Researcher: How does a binder grip a surface that is acidic in one stretch and greasy in another? The target is BolA, a cell division protein from Gammaproteobacteria, possibly shown here as a single domain. One edge strand carries several acids, while a nearby helix offers a tryptophan. The binder needs positive charge for the first and apolar side chains for the second, without crowding either.

Target sequence: MNKPEIAPIDHADITQRIVEQLPGAEVDVEGEDCNATVTVISDRFEGLASVKRQQMVLAGFADVLASGRLHALSVKPYTLAEWNERHTNLVQISL

Starting nanobody: DVQLQASGGGSVQAGGSLRLSCVASQNISNFRVFGWYRQVPGSQRERVALIMSGRSRLAGSVEGRFTISRDNAKNSIYLQMNNLKPEDSAVYYCRAQSGDEYWGQGTQVTVSS

Folding the sequences together gives this model.
């Protein structure tokens, strides 16, 4: 495991940046070192394609991606209705 | 500062049931994400259950057998484990998150065939 020269972004900072970008969003952060996967639930995603939703989340991370504090951010964006769907299998909502 | 105390582990024969509990040291009604993870020595820790936005999700390997729940009045998170299998043997850790994340100390579950 290679340590970066700069301390990796912590999970609380990831959450804060997303909530600032998407007020009221619920965020789960997983990952180690400089890589993170976020599940983001926000009704601001309603009517938007996956690429647009991911762009909205990533907009708040340009500096830390450039500096290397974050190497990769995978985004799983959902509206609340999508998250609550009864028959969503695990492939559709990963743990 | 929040502390999580996990309990309820033990030894059980295959097909048995256990209920894990995770009690928080302070009010967690404003926390948004809760989960249970498990780890076998030499393997990566895996998430088996999640509550997010009031909805529970289970990993495919435990779906239909495990149930995660929370009780805000008791500041507790639970994992009901039914029809246990030897491959469910692991140390189980609870997690709670609201920006910062907090972990329980772990509770051992051992399932014998």
């Amino acid at each position: 495991m290679n340590k970066p020269e700069i301390a990796p972004i912590d999970h609380a900072d990831i959450t804060q940046r997303i909530v600032e970008q998407l007020p009221g969003a619920e965020v789960d952060v997983e990952g180690e070192d400089c890589n993170a996967t976020v599940t983001v639930i926000s009704d601001r995603f309603e009517g938007l394609a996956s690429v647009k939703r991911q762009q909205m989340v990533l907009a708040g991370f340009a500096d830390v991606l450039a500096s290397g504090r974050l190497h990769a951010l995978s985004v799983k964006p959902y509206t609340l209705a999508e998250w609550n769907e009864r028959h969503t299998n695990l492939v559709q909502i990963s743990l | 500062d929040v502390q999580l105390q996990a309990s309820g582990g033990g030894s059980v024969q295959a097909g048995g049931s256990l209920r894990l509990s995770c009690v928080a040291s302070q009010n967690i009604s404003n926390f948004r994400v809760f989960g249970w993870y498990r780890q076998v020595p030499g393997s990566q820790r895996e998430r088996v259950a999640l509550i997010m936005s009031g909805r529970s999700r289970l990993a495919g390997s435990v779906e239909g057998r495990f149930t995660i729940s929370r009780d805000n009045a008791k500041n507790s998170i639970y994992l009901q484990m039914n029809n246990l299998k030897p491959e469910d043997s692991a140390v189980y850790y609870c997690r709670a998150q609201s920006g910062d994340e907090y972990w329980g100390q772990g509770t051992q579950v051992t399932v014998s065939s």

Modeller: Numbering simply runs along each chain, not by an antibody scheme. Every structure and every binding effect discussed here is a computer prediction, not a measurement. In the starting model, the binder's Arg95 in CDR3 and Arg47 in the framework form salt bridges with the target's strand acids: Arg95 with Asp28, Arg47 with Asp28 and Glu30. In CDR2, Leu50 and Met52 lie against the target's Trp83.

Researcher: Take Arg57 in CDR2, near that tryptophan. What does R57V do?

Modeller: It is predicted to leave binding about unchanged, so the start remains the best design so far. The Arg57 side chain hydrogen-bonds to the backbone of the target's Trp83 and rests on its ring. Val57 keeps the ring contact and adds His87, but cannot make the hydrogen bond. The pose shifts: Leu50 leaves Trp83, while Ile51 and Gly54 gain contacts with the target's Val91. These gains may offset the losses.

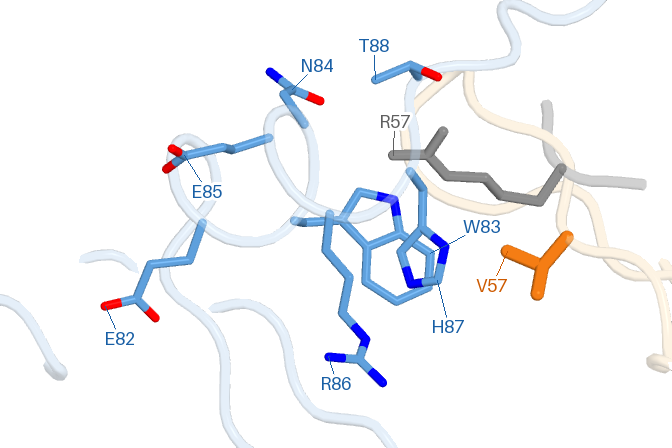
Close-up of R57V, with the old side chain in gray, the new one in orange and target residues, including Trp83 and His87, in blue. Dashes in these pictures mark polar contacts in a single prediction; a bond that most other predictions lack is treated as absent in the text.

Researcher: Ser53, also in CDR2, meets the target's Glu26. What follows from S53V?

Modeller: This mutation is predicted to destabilize the complex severely, and it is dropped. Ser53 hydrogen-bonds to Glu26 through both its backbone and its side chain. With Val53 the model finds no binding arrangement it can trust, so there are no new contacts to read. Valine's extra bulk is a plausible cause.

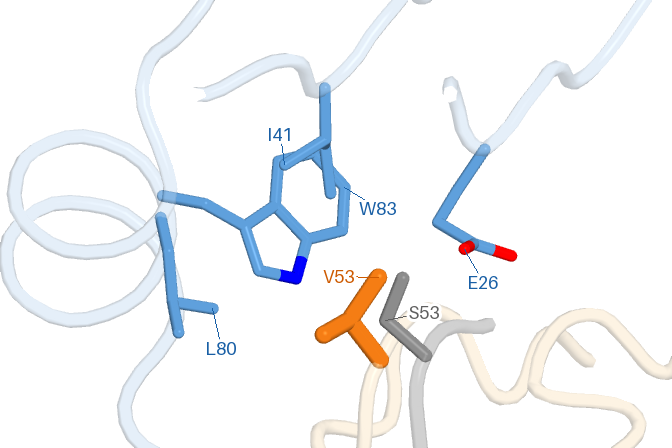
Close-up of S53V, with the target's Glu26, Ile41, Leu80 and Trp83 drawn.

Researcher: L50I only rearranges an apolar CDR2 side chain. Does the shape matter?

Modeller: The candidate is predicted to bind worse, so Leu50 stays. Leu50 touches the target's Trp83 and Leu95; in a shifted pose, Ile50 sits against Asp28 instead. Trading apolar neighbours for an acid suits isoleucine poorly, which may contribute. Yet R57V also costs Leu50 its Trp83 contact without a predicted penalty, so that loss alone is not a full explanation.

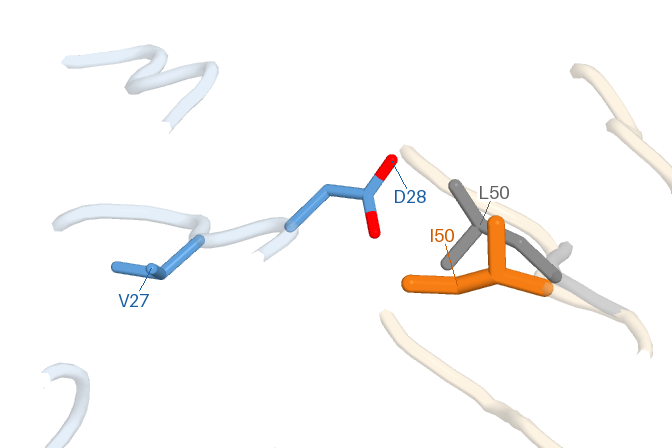
Close-up of L50I, the old binder laid onto the new pose, with the target's Val27 and Asp28 drawn.

Researcher: Gly99 in CDR3 has only marginal contact with the target's His11, Ala12 and Thr15. What about G99I?

Modeller: G99I is predicted to boost binding, and it becomes the best design so far. Ile99 now rests against the target's Ala12, where glycine had no side chain to offer. The added apolar contact is the likely reason.

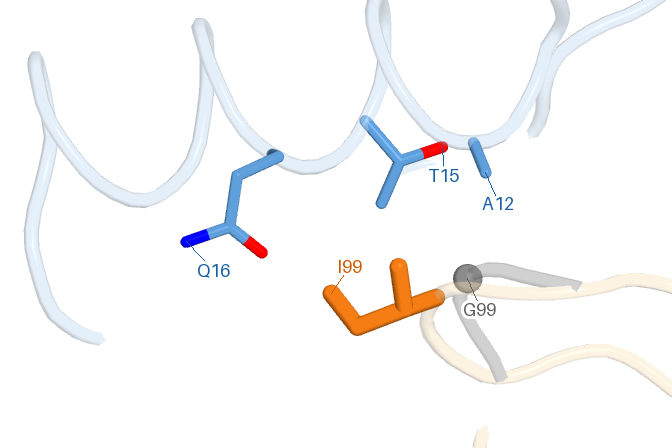
Close-up of G99I, with the target's Ala12, Thr15 and Gln16 drawn.

Researcher: With Ile99 kept, consider Val33 in CDR1, which lies against the target's Asp28. Would V33K exploit that acid?

Modeller: No: it is predicted to diminish binding drastically, and Val33 is retained. The model no longer settles on a dependable pose, so no lysine contact can be described. Opposite charge alone evidently isn't enough; a long, charged side chain may not fit where a compact apolar one sat.

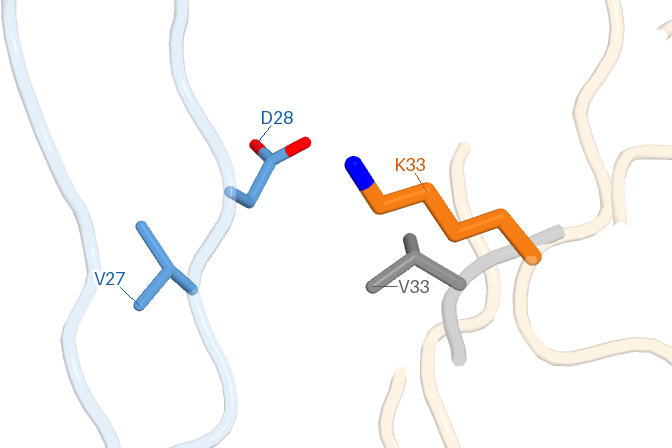
Close-up of V33K, with the target's Val27 and Asp28 drawn.

Researcher: Ser56 in CDR2 has no lasting contact with the target. Is S56N harmless there?

Modeller: It is predicted to bind worse than the best design so far and is not kept. Asn56 makes no lasting contact either. Elsewhere, Ile99 gains the target's Gln16 while Leu50 loses Leu95. Those small exchanges don't explain the drop.

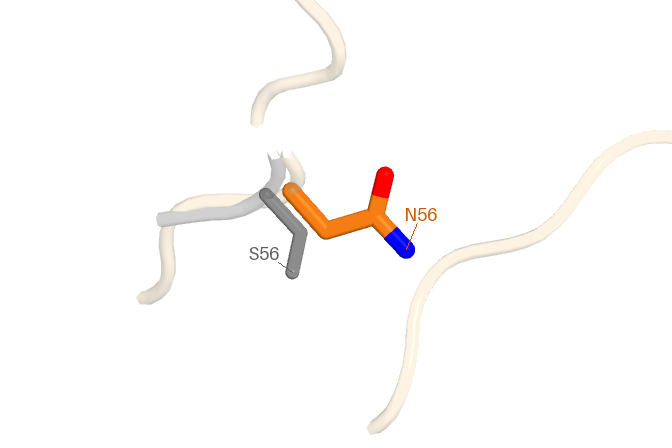
Close-up of S56N, where no target residue is close enough to be drawn.

Researcher: Return to Ser53, this time with S53G. It removes the side chain that bonds to Glu26.

Modeller: The mutation is predicted to stabilize the complex, and Gly53 joins Ile99 in the best design so far. The side-chain hydrogen bond goes, but the backbone one to the target's Glu26 remains. Ile99 gains Gln16, while Arg47 and Leu50 lose Leu95 and Arg55 loses Trp83. Since the count of contacts hardly favours glycine, relief from crowding is the more likely benefit.

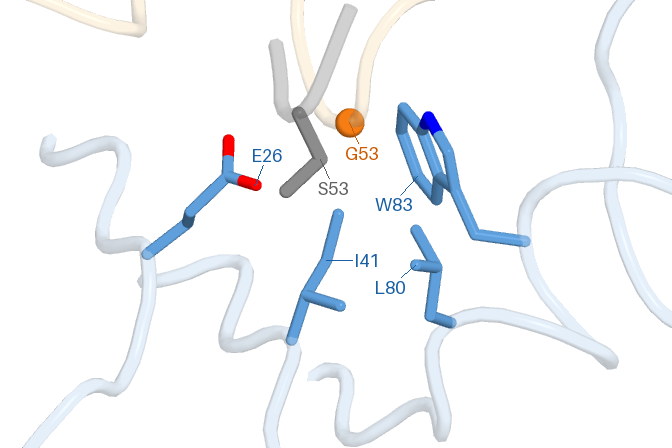
Close-up of S53G, with the target's Glu26, Ile41, Leu80 and Trp83 drawn.

Researcher: On that background, what does N30D do? Asn30 is in CDR1, without a lasting target contact.

Modeller: Binding is predicted to stay level, so Asn30 is left in place. Asp30 makes no lasting contact either, although Arg55 regains the target's Trp83. A new charge that meets nothing on the target may simply matter little.

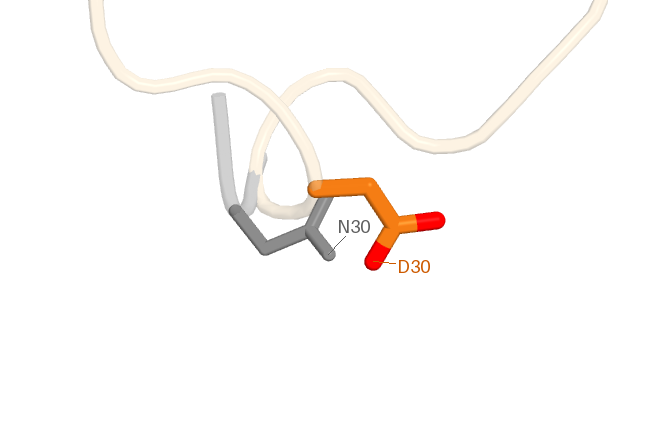
Close-up of N30D, where no target residue is close enough to be drawn.

Researcher: Ile99 now touches the target's Gln16. Does the much larger I99W extend that contact?

Modeller: I99W is predicted to diminish binding, and Ile99 is kept. Trp99 still touches Gln16, and Arg57 even gains a side-chain hydrogen bond to the backbone of the target's His87. The listed contacts therefore don't account for the loss; tryptophan's size may be a poor fit.

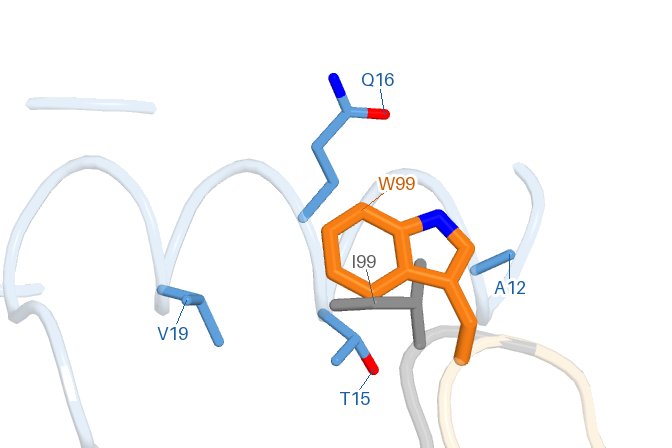
Close-up of I99W, with the target's Ala12, Thr15, Gln16 and Val19 drawn.

Researcher: Its neighbour Ser98 only grazes the target's Thr15. How does S98D fare?

Modeller: No real change is predicted, so Ser98 stays. Asp98 has the same marginal contact with Thr15. Arg95 adds a salt bridge with the target's Glu30, but this brings no predicted gain. The nearly unchanged local contact fits the flat result.

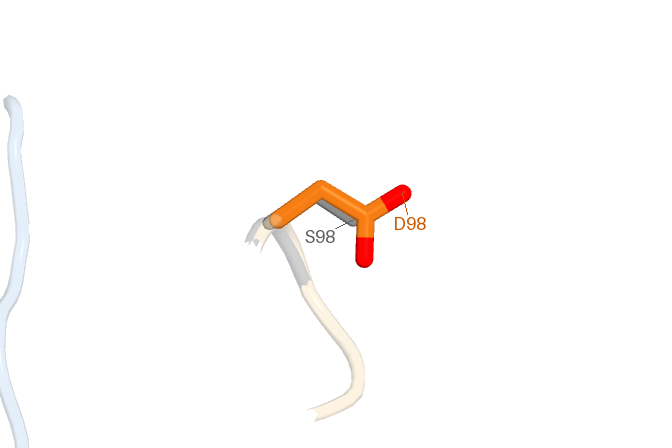
Close-up of S98D, where no target residue is close enough to be drawn.

Researcher: Gln97 in CDR3 hydrogen-bonds to Asp28 and to the backbone of Val29 on the target. What if Q97R puts another positive charge there?

Modeller: The candidate is predicted to bind about as well as the best design so far, without replacing it. Arg97 hydrogen-bonds to the target's Thr15 and to the backbone of Val27, and lies against Val29. Arg95 also gains a salt bridge with Glu30. One polar network seems to replace another at little net cost.

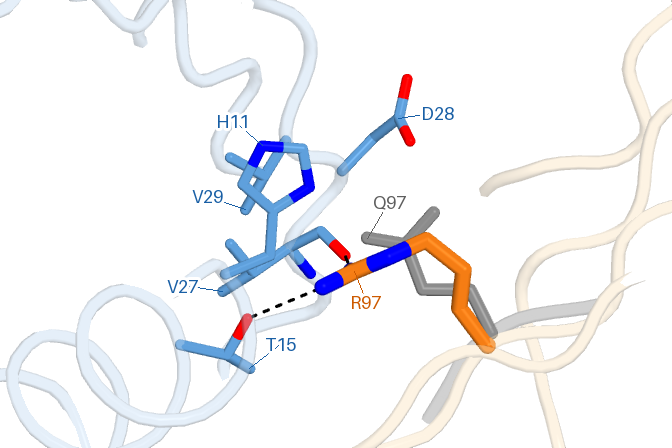
Close-up of Q97R, with the target's His11, Thr15, Val27, Asp28 and Val29 drawn.

Researcher: Now Arg95 itself, which has a salt bridge with the target's Asp28 and a side-chain hydrogen bond to the backbone of Val29. Can R95Q stand in?

Modeller: It is predicted to destabilize the complex, so Arg95 remains. Gln95 is polar but uncharged, and it keeps no lasting contact with the target. The pose shifts, and Tyr37 loses Glu30 while Leu50 loses Trp83. Losing the positive charge beside the acids is the likely root.

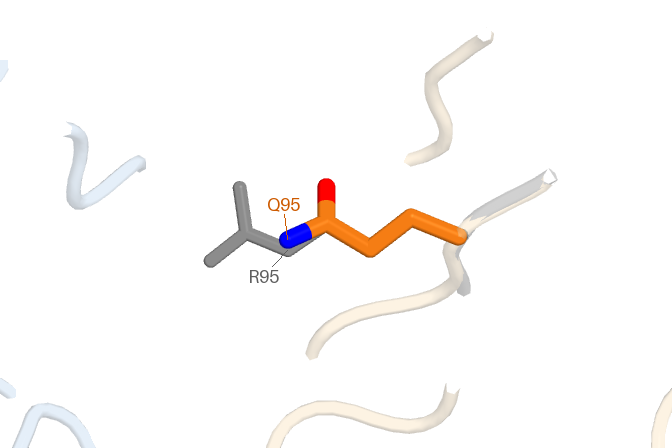
Close-up of R95Q, the old binder laid onto the new pose, where no target residue is close enough to be drawn.

Researcher: Arg32 in CDR1 also serves an acid: it has a salt bridge with the target's Glu26 and side-chain hydrogen bonds to the backbone of Gly24 and Ala25. Is R32H tolerated?

Modeller: Yes, predicted binding holds steady, though Arg32 is retained. His32 still lies against Glu26 but loses the salt bridge and hydrogen bonds. Arg55 gains Trp83, and Arg95 gains a salt bridge with Glu30; those contacts may compensate.

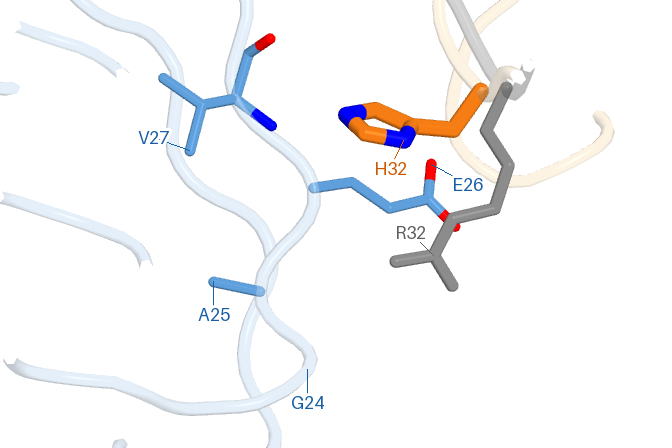
Close-up of R32H, with the target's Gly24, Ala25, Glu26 and Val27 drawn.

Researcher: R95G strips the side chain from position 95 altogether. What happens?

Modeller: Binding is predicted to collapse, and the mutation is rejected. Gly95 has no lasting target contact. In the shifted pose, Val33 loses Asp28, Tyr37 loses Glu30 and Leu50 loses Trp83. Again, the missing charge is the likely cause.

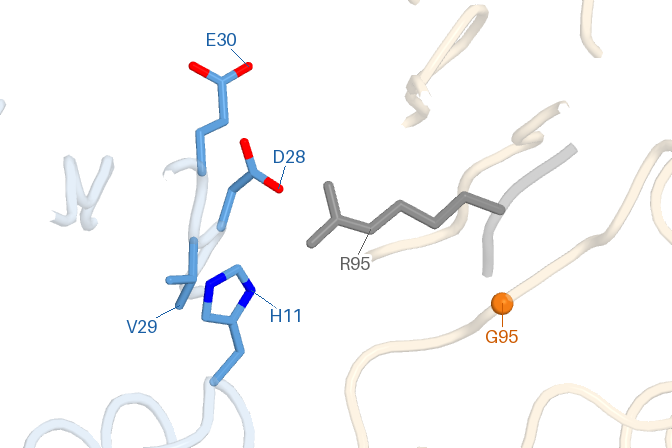
Close-up of R95G, with the target's His11, Asp28, Val29 and Glu30 drawn.

Researcher: And G53D, where the backbone of Gly53 bonds to the target's Glu26?

Modeller: G53D is predicted to bind far worse, so Gly53 stays. No reliable pose emerges. Aspartate adds bulk and places a negative charge near the acidic Glu26; either could be responsible.

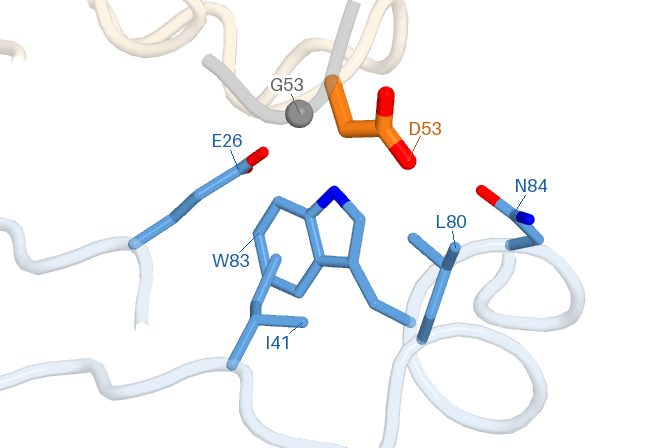
Close-up of G53D, with the target's Glu26, Ile41, Leu80, Trp83 and Asn84 drawn.

Researcher: Could a small polar residue serve at position 95, as in R95S?

Modeller: It is predicted to weaken the complex greatly, and Arg95 is kept. Ser95 reaches no lasting contact, Tyr37 loses its hydrogen bond to the target's Glu30, and Glu101 no longer lies against His11. Serine is short and uncharged, so it likely can't replace the salt bridge.

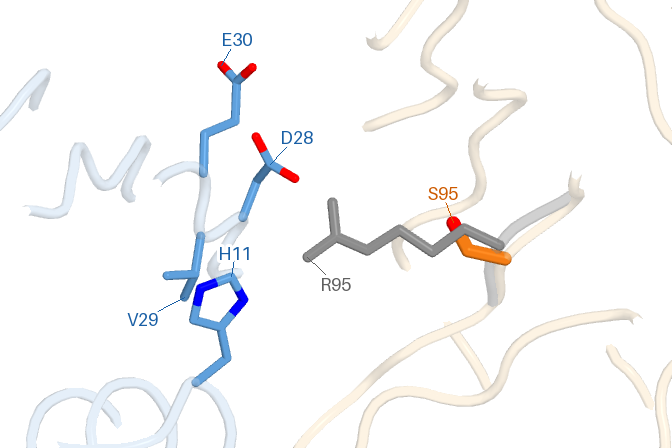
Close-up of R95S, with the target's His11, Asp28, Val29 and Glu30 drawn.

Researcher: What about R95P, an apolar, rigid replacement?

Modeller: That too is predicted to diminish binding severely, and it goes no further. Pro95 has no lasting contact with the target. The pose shifts, Tyr37 loses Glu30 and Ile99 loses Gln16. Loss of arginine's charge remains the simplest inference.

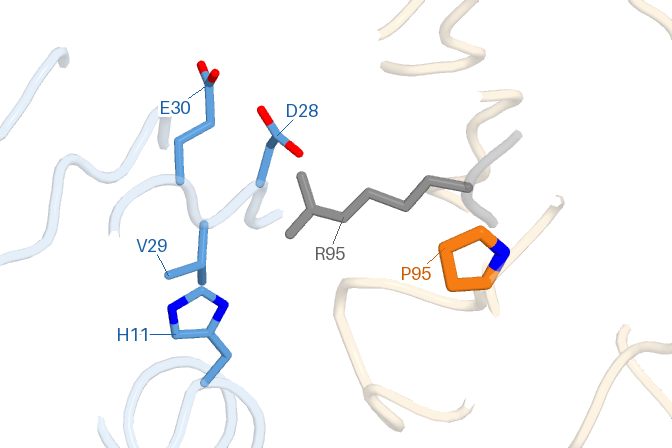
Close-up of R95P, with the target's His11, Asp28, Val29 and Glu30 drawn.

Researcher: Leu50 still touches the target's Trp83. Does polar L50N find a use for the nearby acid?

Modeller: It does, yet the candidate is predicted to bind worse, and Leu50 stays. Asn50 hydrogen-bonds to the target's Asp28 but leaves Trp83. In the shifted pose, Ile51 and Gly54 gain Val91 and Arg55 gains Trp83, while Arg47 loses its salt bridge with Asp28. Asparagine probably replaces leucine's apolar contact poorly.

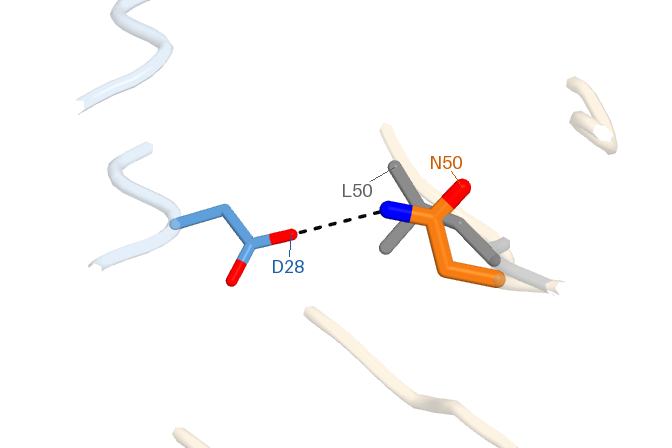
Close-up of L50N, the old binder laid onto the new pose, with the target's Asp28 drawn.

Researcher: Which design stands at the end, and what does this target want?

Modeller: The overall best carries G99I and S53G, and is predicted to bind far better than the start. Confidence in its modelled interface is only moderate.

Final design: DVQLQASGGGSVQAGGSLRLSCVASQNISNFRVFGWYRQVPGSQRERVALIMGGRSRLAGSVEGRFTISRDNAKNSIYLQMNNLKPEDSAVYYCRAQSIDEYWGQGTQVTVSS

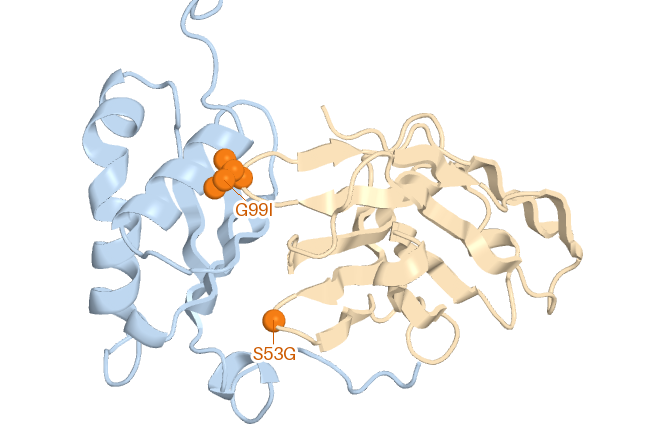
The whole final complex, with the target in pale blue, the binder in pale orange and the side chains that differ from the start as orange spheres.

Modeller: The predictions favor a positive anchor facing the strand acids. Position 95 wants arginine: glutamine costs binding, and glycine, serine and proline cost far more. Not every charge is equally critical, since R32H is tolerated.

Position 53 favors the smallest residue, with its backbone bonded to Glu26; valine and aspartate are best avoided. Position 50 favors leucine over isoleucine or asparagine, though contact with Trp83 doesn't fully explain why. At position 99, isoleucine does better than either glycine or tryptophan, which suggests a medium-sized apolar side chain. At position 33, compact valine is much preferred to lysine, even beside an acid.

Positions 30, 97 and 98 tolerate the single changes tried, as does position 57 in the starting design. Position 56 is a caution: asparagine hurts there without a visible reason. Tyr37, Arg47, Met52 and Glu101 also touch the target, but with no mutation tried at them, their importance remains open.